# Mutating a nanobody against a DUF3168 protein

The target is a DUF3168 domain-containing protein from an Oscillospiraceae bacterium, or possibly one domain of it: MVNDIIQGISAAAATVKNVAFYDSEAEQEFNPPCFFVQPLELDTVPQIMGQEMRMQPFDLQYFPANDEGRNSLYDLAEQLVPILRVLTLQSGQKIRGSNIKYAVQNGNLHLFVNYNVILRPSEETPQMMENLTQDQEVKE

The starting nanobody binder is: QVQLQESGGGLVQPGGSLRLSCAASGSDFASLEIGWYRQPPGKQREWVATINFNGFTRYADSVKGRFAISRDNAKNTVYLQMNDLKPEDTAVYYCNAFRGLDNSWGQGTQVTVSS

Predicted starting complex, target first:
């Protein structure tokens, strides 16, 4: 689920800028320009219709080459926003991004996006356990 | 909320070295991106160096090859090793912690490079 979303973000980012892409588990040295993605603290919102909604926020970071300025970072962010609003996973499933924001901080672009997942209630019938689906319900 | 405290500033002759420390408390340090900034006398604060949670580093061109940023997650501390210091490196040095649009700044430490 989180790994599937990271792969979807990677594929989406590559359509805008074809550079190296790393996640939080990468252990190698990186040379700019490159992307990083970091899952952030998971929020759980109140249940709707007996189901718990899981908010999964991400920080998609872009580390520019030294000759790239702030304006090129804002241009990159503006190209990424619409692509991250509807993400296509490797399964072909489409999920919606919400609360998309960006900032240039510490010399890098940070782009924040949430992908929400509705979790099944734990009291539902056992025969459904292996059929858990990752449906996204997004207010955007 | 993270709280930051810089230390290690002082007076040094041109060509000398200093190591600045930025100690963090009150947050999950391992997930923070830490930056060093400096404010020269009468000038705007400028970015110096960044280290992300994976240890990936970037430097401003004016300090590349002379400064080295590092982190010690066991001590919740980021270091800035400054070598071959020049008079133009004179500034108040600040550290910044960034995560999820939240910014925290230290109080700063003075570095003066003068003969």
């Amino acid at each position: 689920m989180v790994n599937d979303i990271i792969q979807g973000i990677s594929a989406a980012a590559a359509t805008v800028k074809n550079v190296a892409f790393y996640d939080s588990e990468a252990e190698q040295e990186f040379n700019p320009p490159c992307f990083f993605v970091q899952p952030l603290e998971l929020d759980t919102v109140p249940q709707i219709m007996g189901q718990e909604m899981r908010m999964q926020p991400f920080d998609l970071q872009y580390f520019p080459a030294n000759d790239e300025g702030r304006n090129s970072l804002y241009d990159l962010a503006e190209q990424l926003v619409p692509i991250l609003r509807v993400l296509t996973l490797q399964s072909g499933q489409k999920i919606r991004g919400s609360n998309i924001k960006y900032a240039v901080q510490n010399g890098n672009l940070h782009l924040f996006v949430n992908y929400n997942v509705i979790l099944r209630p734990s009291e539902e019938t056992p025969q459904m356990m292996e059929n858990l689906t990752q449906d996204q319900e997004v207010k955007e | 909320q993270v709280q930051l405290q810089e230390s290690g500033g002082g007076l040094v002759q041109p060509g000398g070295s200093l190591r600045l420390s930025c100690a963090a408390s009150g947050s999950d340090f391992a997930s923070l991106e830490i930056g060093w900034y400096r404010q020269p006398p009468g000038k705007q604060r400028e970015w110096v160096a960044t280290i992300n949670f994976n240890g990936f580093t970037r430097y401003a061109d004016s300090v590349k090859g002379r400064f080295a940023i590092s982190r010690d997650n066991a001590k919740n501390t980021v270091y800035l090793q400054m070598n071959d210091l020049k008079p133009e490196d004179t500034a108040v040095y600040y550290c910044n912690a960034f995560r999820g649009l939240d910014n925290s700044w230290g109080q700063g430490t003075q570095v003066t490079v003068s003969s």

The site spans target strands and their loops, with an aromatic patch (Phe30, Phe36, Phe63), a polar cluster (Gln105, Asn106, His110) and a surface around Lys101 and Phe112. Numbering is sequential along each chain, not by an antibody scheme.

Every structure and every effect on binding here comes from computation rather than experiment. Each candidate is made from, and compared with, the incumbent: the best design so far.

## Candidate 1

Q: What does p.Phe53Tyr do in CDR2?

A: It is predicted to be harmless, with no clear gain, so the incumbent stays. Phenylalanine packs against target Ser24 and Gln38. Tyrosine keeps Gln38, trades Ser24 for Phe36 and hydrogen-bonds to Asp59 and Gln61. Those bonds may only repay the cost of taking polar groups out of water.

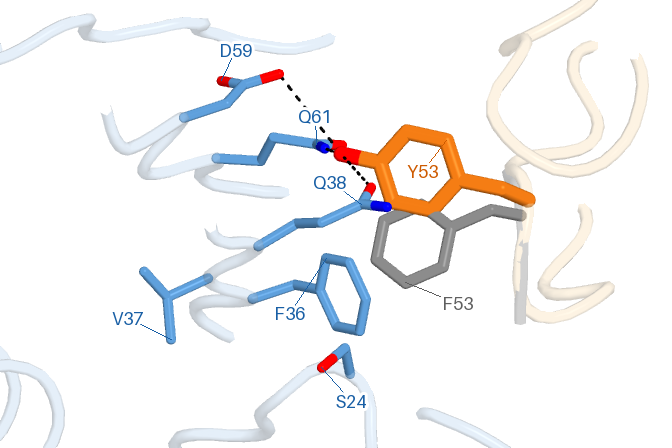
p.Phe53Tyr near target Ser24, Phe36, Gln38, Asp59 and Gln61, with the old side chain gray, the new one orange and the target blue. Each close-up shows one of several predicted models, with close polar atoms joined by dashes; the text goes by what most predictions agree on, which may be fewer bonds.

## Candidate 2

Q: How does p.Leu101Ile fare in CDR3?

A: This candidate is less likely to bind, by the model, and is dropped. Leucine rests on target Lys101 and Phe112, whereas isoleucine yields no reliable binding geometry. Branching closer to the backbone may fit this surface poorly.

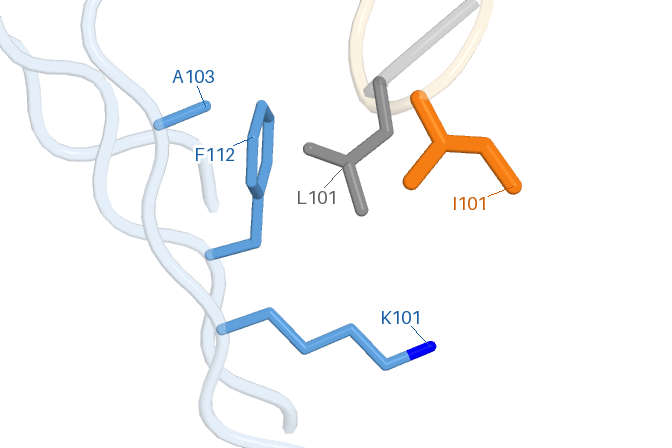
p.Leu101Ile, laid onto the earlier design's pose, near target Lys101, Ala103 and Phe112.

## Candidate 3

Q: What follows from p.Asn52Thr in CDR2?

A: The mutation is predicted to be harmful and is not kept. Asparagine lies against target Phe63; with threonine, the nanobody's placement becomes uncertain. A short, branched side chain may struggle to reach that ring.

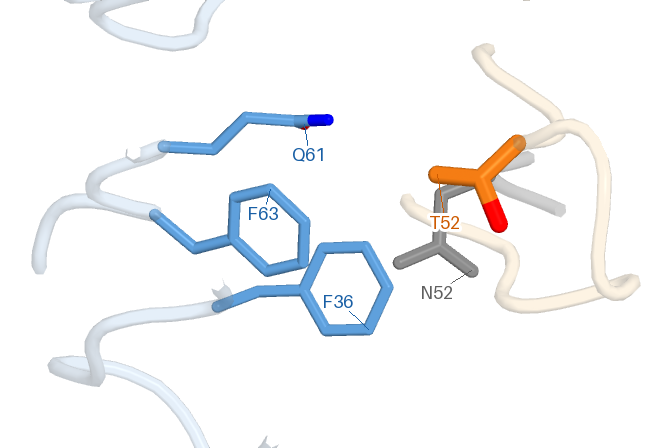
p.Asn52Thr near target Phe36, Gln61 and Phe63.

## Candidate 4

Q: What about p.Leu101Trp in CDR3?

A: It is predicted to be helpful and becomes the incumbent. Tryptophan retains leucine's contacts with target Lys101 and Phe112 and extends over Tyr102 and Ala103. Binder Arg99 also settles against target Leu40. The broad, flat indole probably covers this strand better than leucine or isoleucine can.

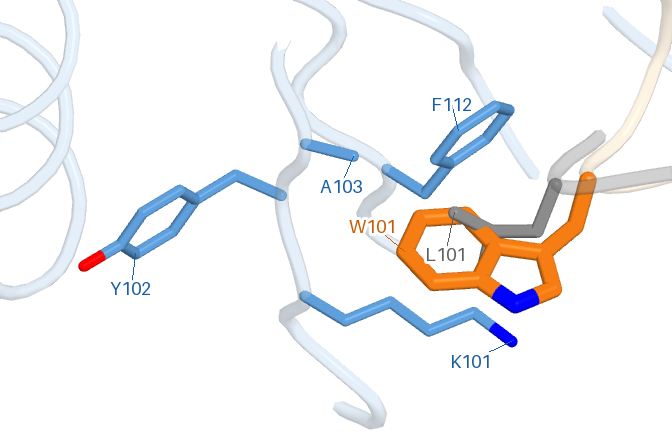
p.Leu101Trp near target Lys101, Tyr102, Ala103 and Phe112.

## Candidate 5

Q: How does p.Asn52Met/p.Asn103Ser, spanning CDR2 and CDR3, compare?

A: By the model, the pair is more likely to bind, and both mutations carry forward. Methionine keeps the contact with target Phe63, which may suit its long, flexible, nonpolar chain. Serine only grazes target Gln105, losing asparagine's hydrogen bond, but binder Tyr37 gains one there.

Binder Phe56 shifts from target Tyr22 and Phe36 toward Pro32, and the backbone of binder Ser31 loses its bond to target Gln38. Neither mutation is tested alone, so the credit cannot be divided.

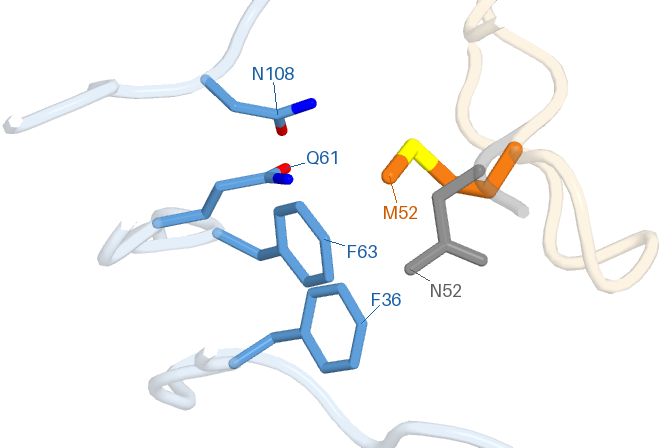
p.Asn52Met near target Phe36, Gln61, Phe63 and Asn108.

## Candidate 6

Q: What is the effect of p.Thr50Asp in CDR2?

A: It is predicted to be very harmful, and threonine stays. Threonine packs against target Asn106 and hydrogen-bonds to its backbone; aspartate leaves no dependable model of the complex. A carboxylate cannot replace the hydroxyl as a donor and may be costly to bury.

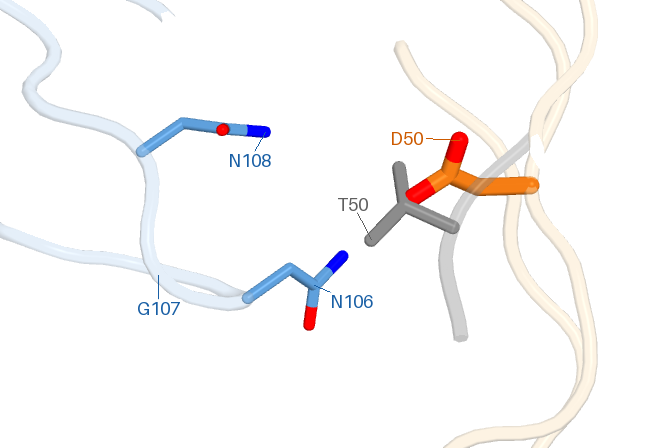
p.Thr50Asp near target Asn106, Gly107 and Asn108.

## Candidate 7

Q: How does the model judge p.Glu33Asp in CDR1?

A: It finds the candidate far less likely to bind, so the incumbent stands. Glutamate hydrogen-bonds to target Asn106 and His110 and packs against the former. With aspartate, no convincing pose emerges. The charge is unchanged, suggesting that the missing methylene costs necessary reach.

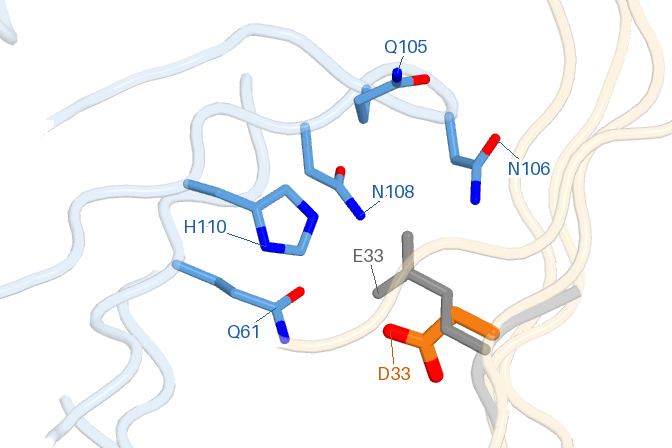
p.Glu33Asp near target Gln61, Asn106 and His110.

## Candidate 8

Q: What happens with p.Phe56Arg/p.Asn96Glu, in CDR2 and CDR3?

A: Together they are predicted to be very harmful, and both are discarded. Binder Phe56 nestles among target Phe30, Pro32 and Phe63, while binder Asn96 hydrogen-bonds to target Gln105. The candidate cannot be placed with confidence. Charge could upset either the nonpolar packing or the neutral polar pairing, but neither mutation can be singled out.

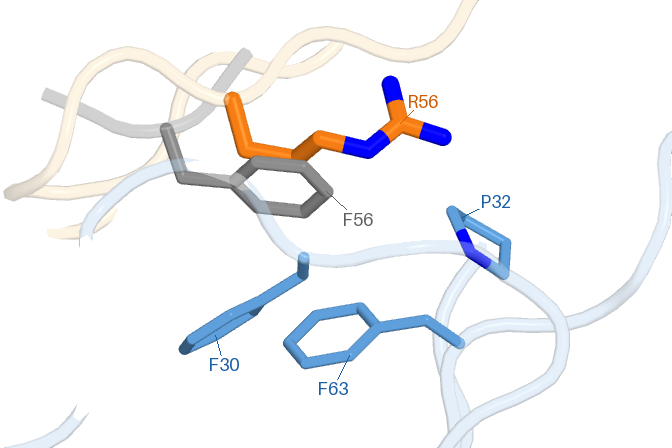
p.Phe56Arg near target Phe30, Pro32 and Phe63.

## Candidate 9

Q: How does p.Phe98Trp perform in CDR3?

A: The model rates it less likely to bind, and it is set aside. Phenylalanine packs against target Gln105, His110 and Phe112; tryptophan loses Phe112. Binder Trp101 gains contacts with target Asp59, His110 and Leu111, but binder Arg99 loses its salt bridge to target Glu41. The larger ring seems to rearrange the loop unfavorably.

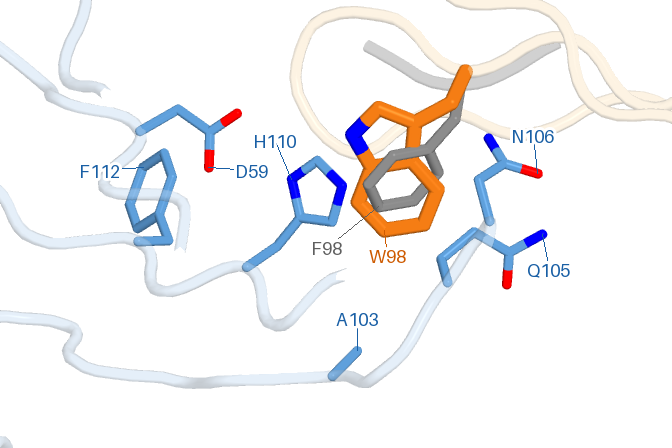
p.Phe98Trp near target Gln105, His110 and Phe112.

## Candidate 10

Q: What does p.Thr50His do in CDR2?

A: This mutation is predicted to be very harmful and is dropped. Threonine's packing and hydrogen bond at target Asn106 give way to an unresolved pose. Imidazole may be too bulky here; taken with aspartate, it suggests a spot suited to a small, neutral side chain.

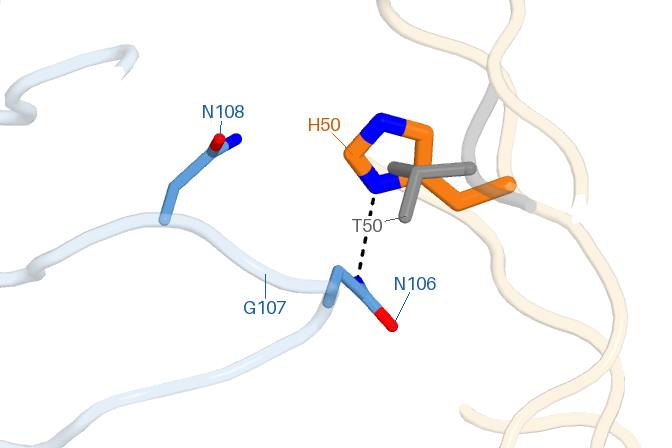
p.Thr50His near target Asn106, Gly107 and Asn108.

## Candidate 11

Q: What comes of p.Phe53Pro in CDR2?

A: The candidate is more likely to bind, by the model, and takes over as incumbent. Phenylalanine now rests on target Phe36, whereas proline makes no lasting target contact. Binder Lys64 also loses a hydrogen bond to target Asn66. The contacts do not explain the gain, though proline might stiffen the loop in a useful shape.

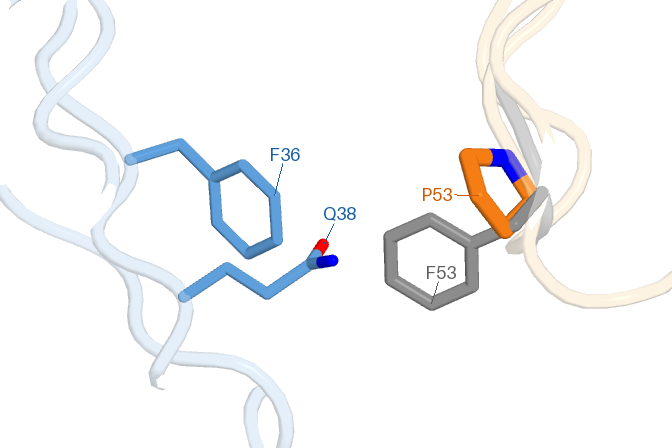
p.Phe53Pro near target Phe36 and Gln38.

## Candidate 12

Q: And p.Phe98Tyr in CDR3?

A: It is predicted to be very harmful, so phenylalanine remains. Both rings pack against target Gln105, His110 and Phe112, leaving the loss unexplained by contacts. Given the tryptophan result, there may be little room for extra bulk or polarity.

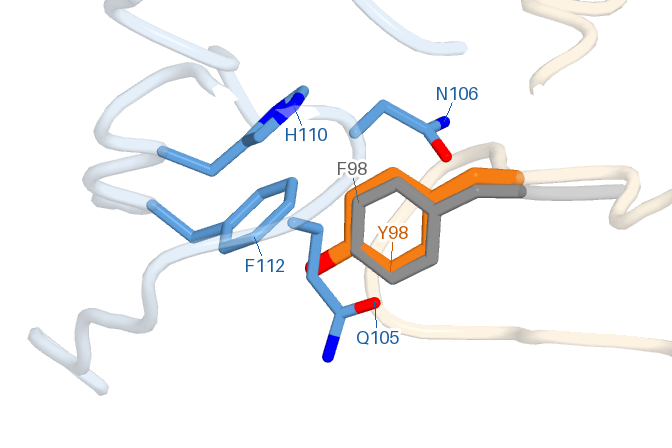
p.Phe98Tyr near target Gln105, His110 and Phe112.

## Candidate 13

Q: How does p.Ile34Leu compare in CDR1?

A: The swap is predicted to be harmless but no better, and is not adopted. Isoleucine only brushes target Asn106, and leucine makes no consistent contact. This position probably serves the nanobody's fold more than its interface.

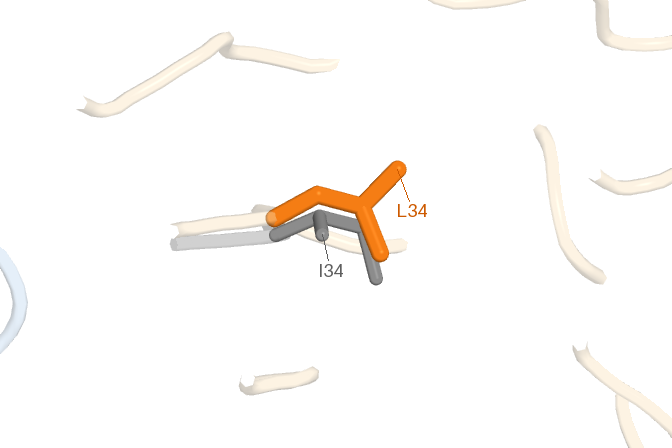
p.Ile34Leu, with no target residue close enough to be drawn.

## Candidate 14

Q: What results from p.Arg58Tyr in CDR2?

A: It is predicted to be helpful, giving a new incumbent. Tyrosine keeps arginine's packing against target Phe63 and Pro64 and its hydrogen bond to the Pro64 backbone. It gives up bonds to Gly107 and Asn108 but adds packing against Phe30, Pro32 and Gly107.

Binder Phe56 moves from target Pro32 and Phe63 to Tyr22 and Phe36, and binder Asn54 also meets target Phe36. A hydroxyl-tipped ring apparently suits this patch of aromatics and prolines.

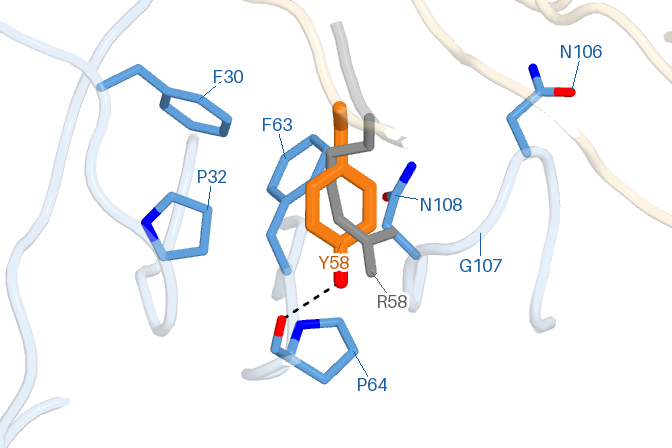
p.Arg58Tyr near target Phe30, Pro32, Phe63, Pro64 and Gly107.

## Candidate 15

Q: What does CDR1's p.Glu33Asp do in the current incumbent?

A: Again it is far less likely to bind, by the model, and glutamate stays. Aspartate only skims target Gln61, Asn106 and His110, losing the hydrogen bonds to the latter two. Binder Tyr58 gains bonds to target Asn106 and Asn108, but binder Asn54 and Phe56 leave target Phe36, and Phe56 also leaves Tyr22. Insufficient reach remains the likely cause.

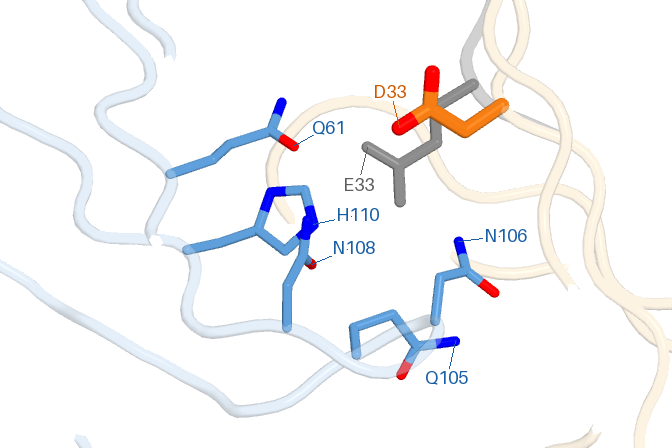
p.Glu33Asp near target Gln61, Asn106, Asn108 and His110.

## Candidate 16

Q: How does p.Thr57Ile/p.Tyr58Leu fare in CDR2?

A: The pair is predicted to be very harmful and is not retained. Isoleucine loses threonine's faint contact with target Phe30. Leucine keeps only Phe63 of tyrosine's partners and cannot bond to the target Pro64 backbone. Binder Asn54, Phe56 and Asn96 also lose contacts. Removing the ring is a plausible cause, though the mutations are not separated.

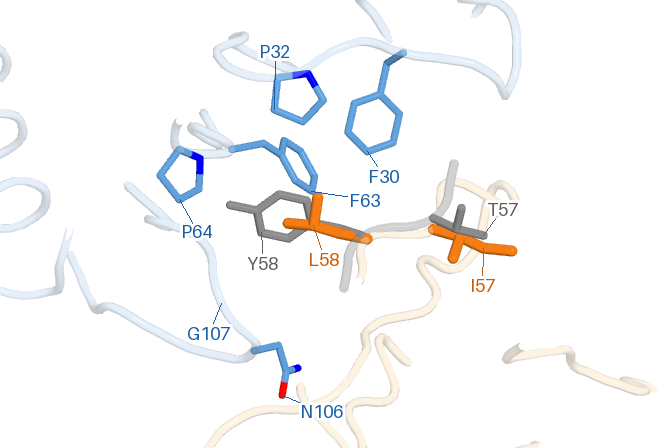
p.Thr57Ile/p.Tyr58Leu near target Phe30, Pro32, Phe63 and Pro64.

## Candidate 17

Q: What follows from p.Arg99Asp/p.Gly100Arg in CDR3?

A: The model makes this candidate far less likely to bind, and the incumbent holds. Binder Arg99 packs against target Leu40 and forms a salt bridge with Glu41; aspartate does neither. Arginine at 100, where glycine scarcely meets the target, takes over the bridge. However, binder Tyr37 loses its bond to target Gln105, and binder Met52 and Asn54 leave target Phe36. Charge repulsion or lost glycine flexibility could be responsible.

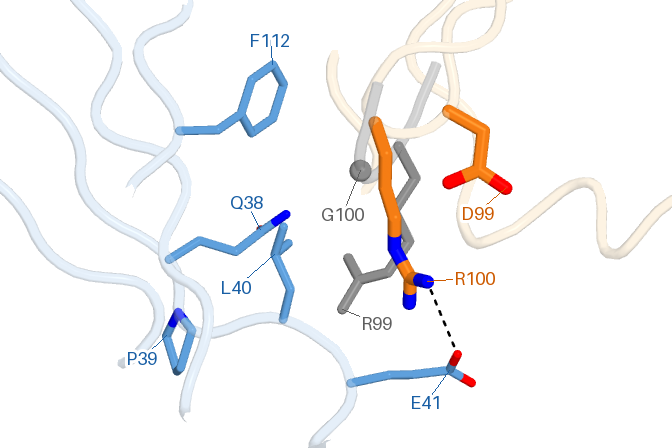
p.Arg99Asp/p.Gly100Arg near target Leu40, Glu41 and Phe112.

## What this target wants

Candidate 14 is the best overall, carrying p.Asn52Met/p.Phe53Pro/p.Arg58Tyr/p.Leu101Trp/p.Asn103Ser. Its modelled interface is confident, and it is predicted to be far more likely to bind than the starting nanobody.

Its sequence is: QVQLQESGGGLVQPGGSLRLSCAASGSDFASLEIGWYRQPPGKQREWVATIMPNGFTYYADSVKGRFAISRDNAKNTVYLQMNDLKPEDTAVYYCNAFRGWDSSWGQGTQVTVSS

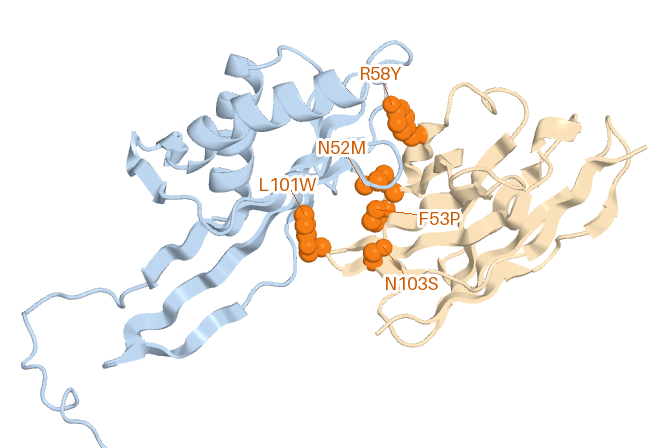
The final complex, with the target pale blue, the binder pale orange and side chains that differ from the start as orange spheres.

The predictions favor a precise polar fit around target Asn106: long, acidic Glu33 and small, neutral Thr50 on the binder, supported by its Tyr37, Trp47 and Asn96. On the target's aromatic patch they favor binder Tyr58, alongside Phe56 and Met52, with proline at 53 needing no direct contact. Around target Phe112 they favor a plain phenyl ring at binder position 98 and a broad indole at 101, with binder Arg99 facing target Glu41.

They argue against shortening binder position 33, placing charge or bulk at 50, enlarging 98, and using threonine at 52 or isoleucine at 101. The combinations that add charges at 56 and 96, make 57 and 58 aliphatic, or move the arginine from 99 to 100 behind an aspartate are also disfavored.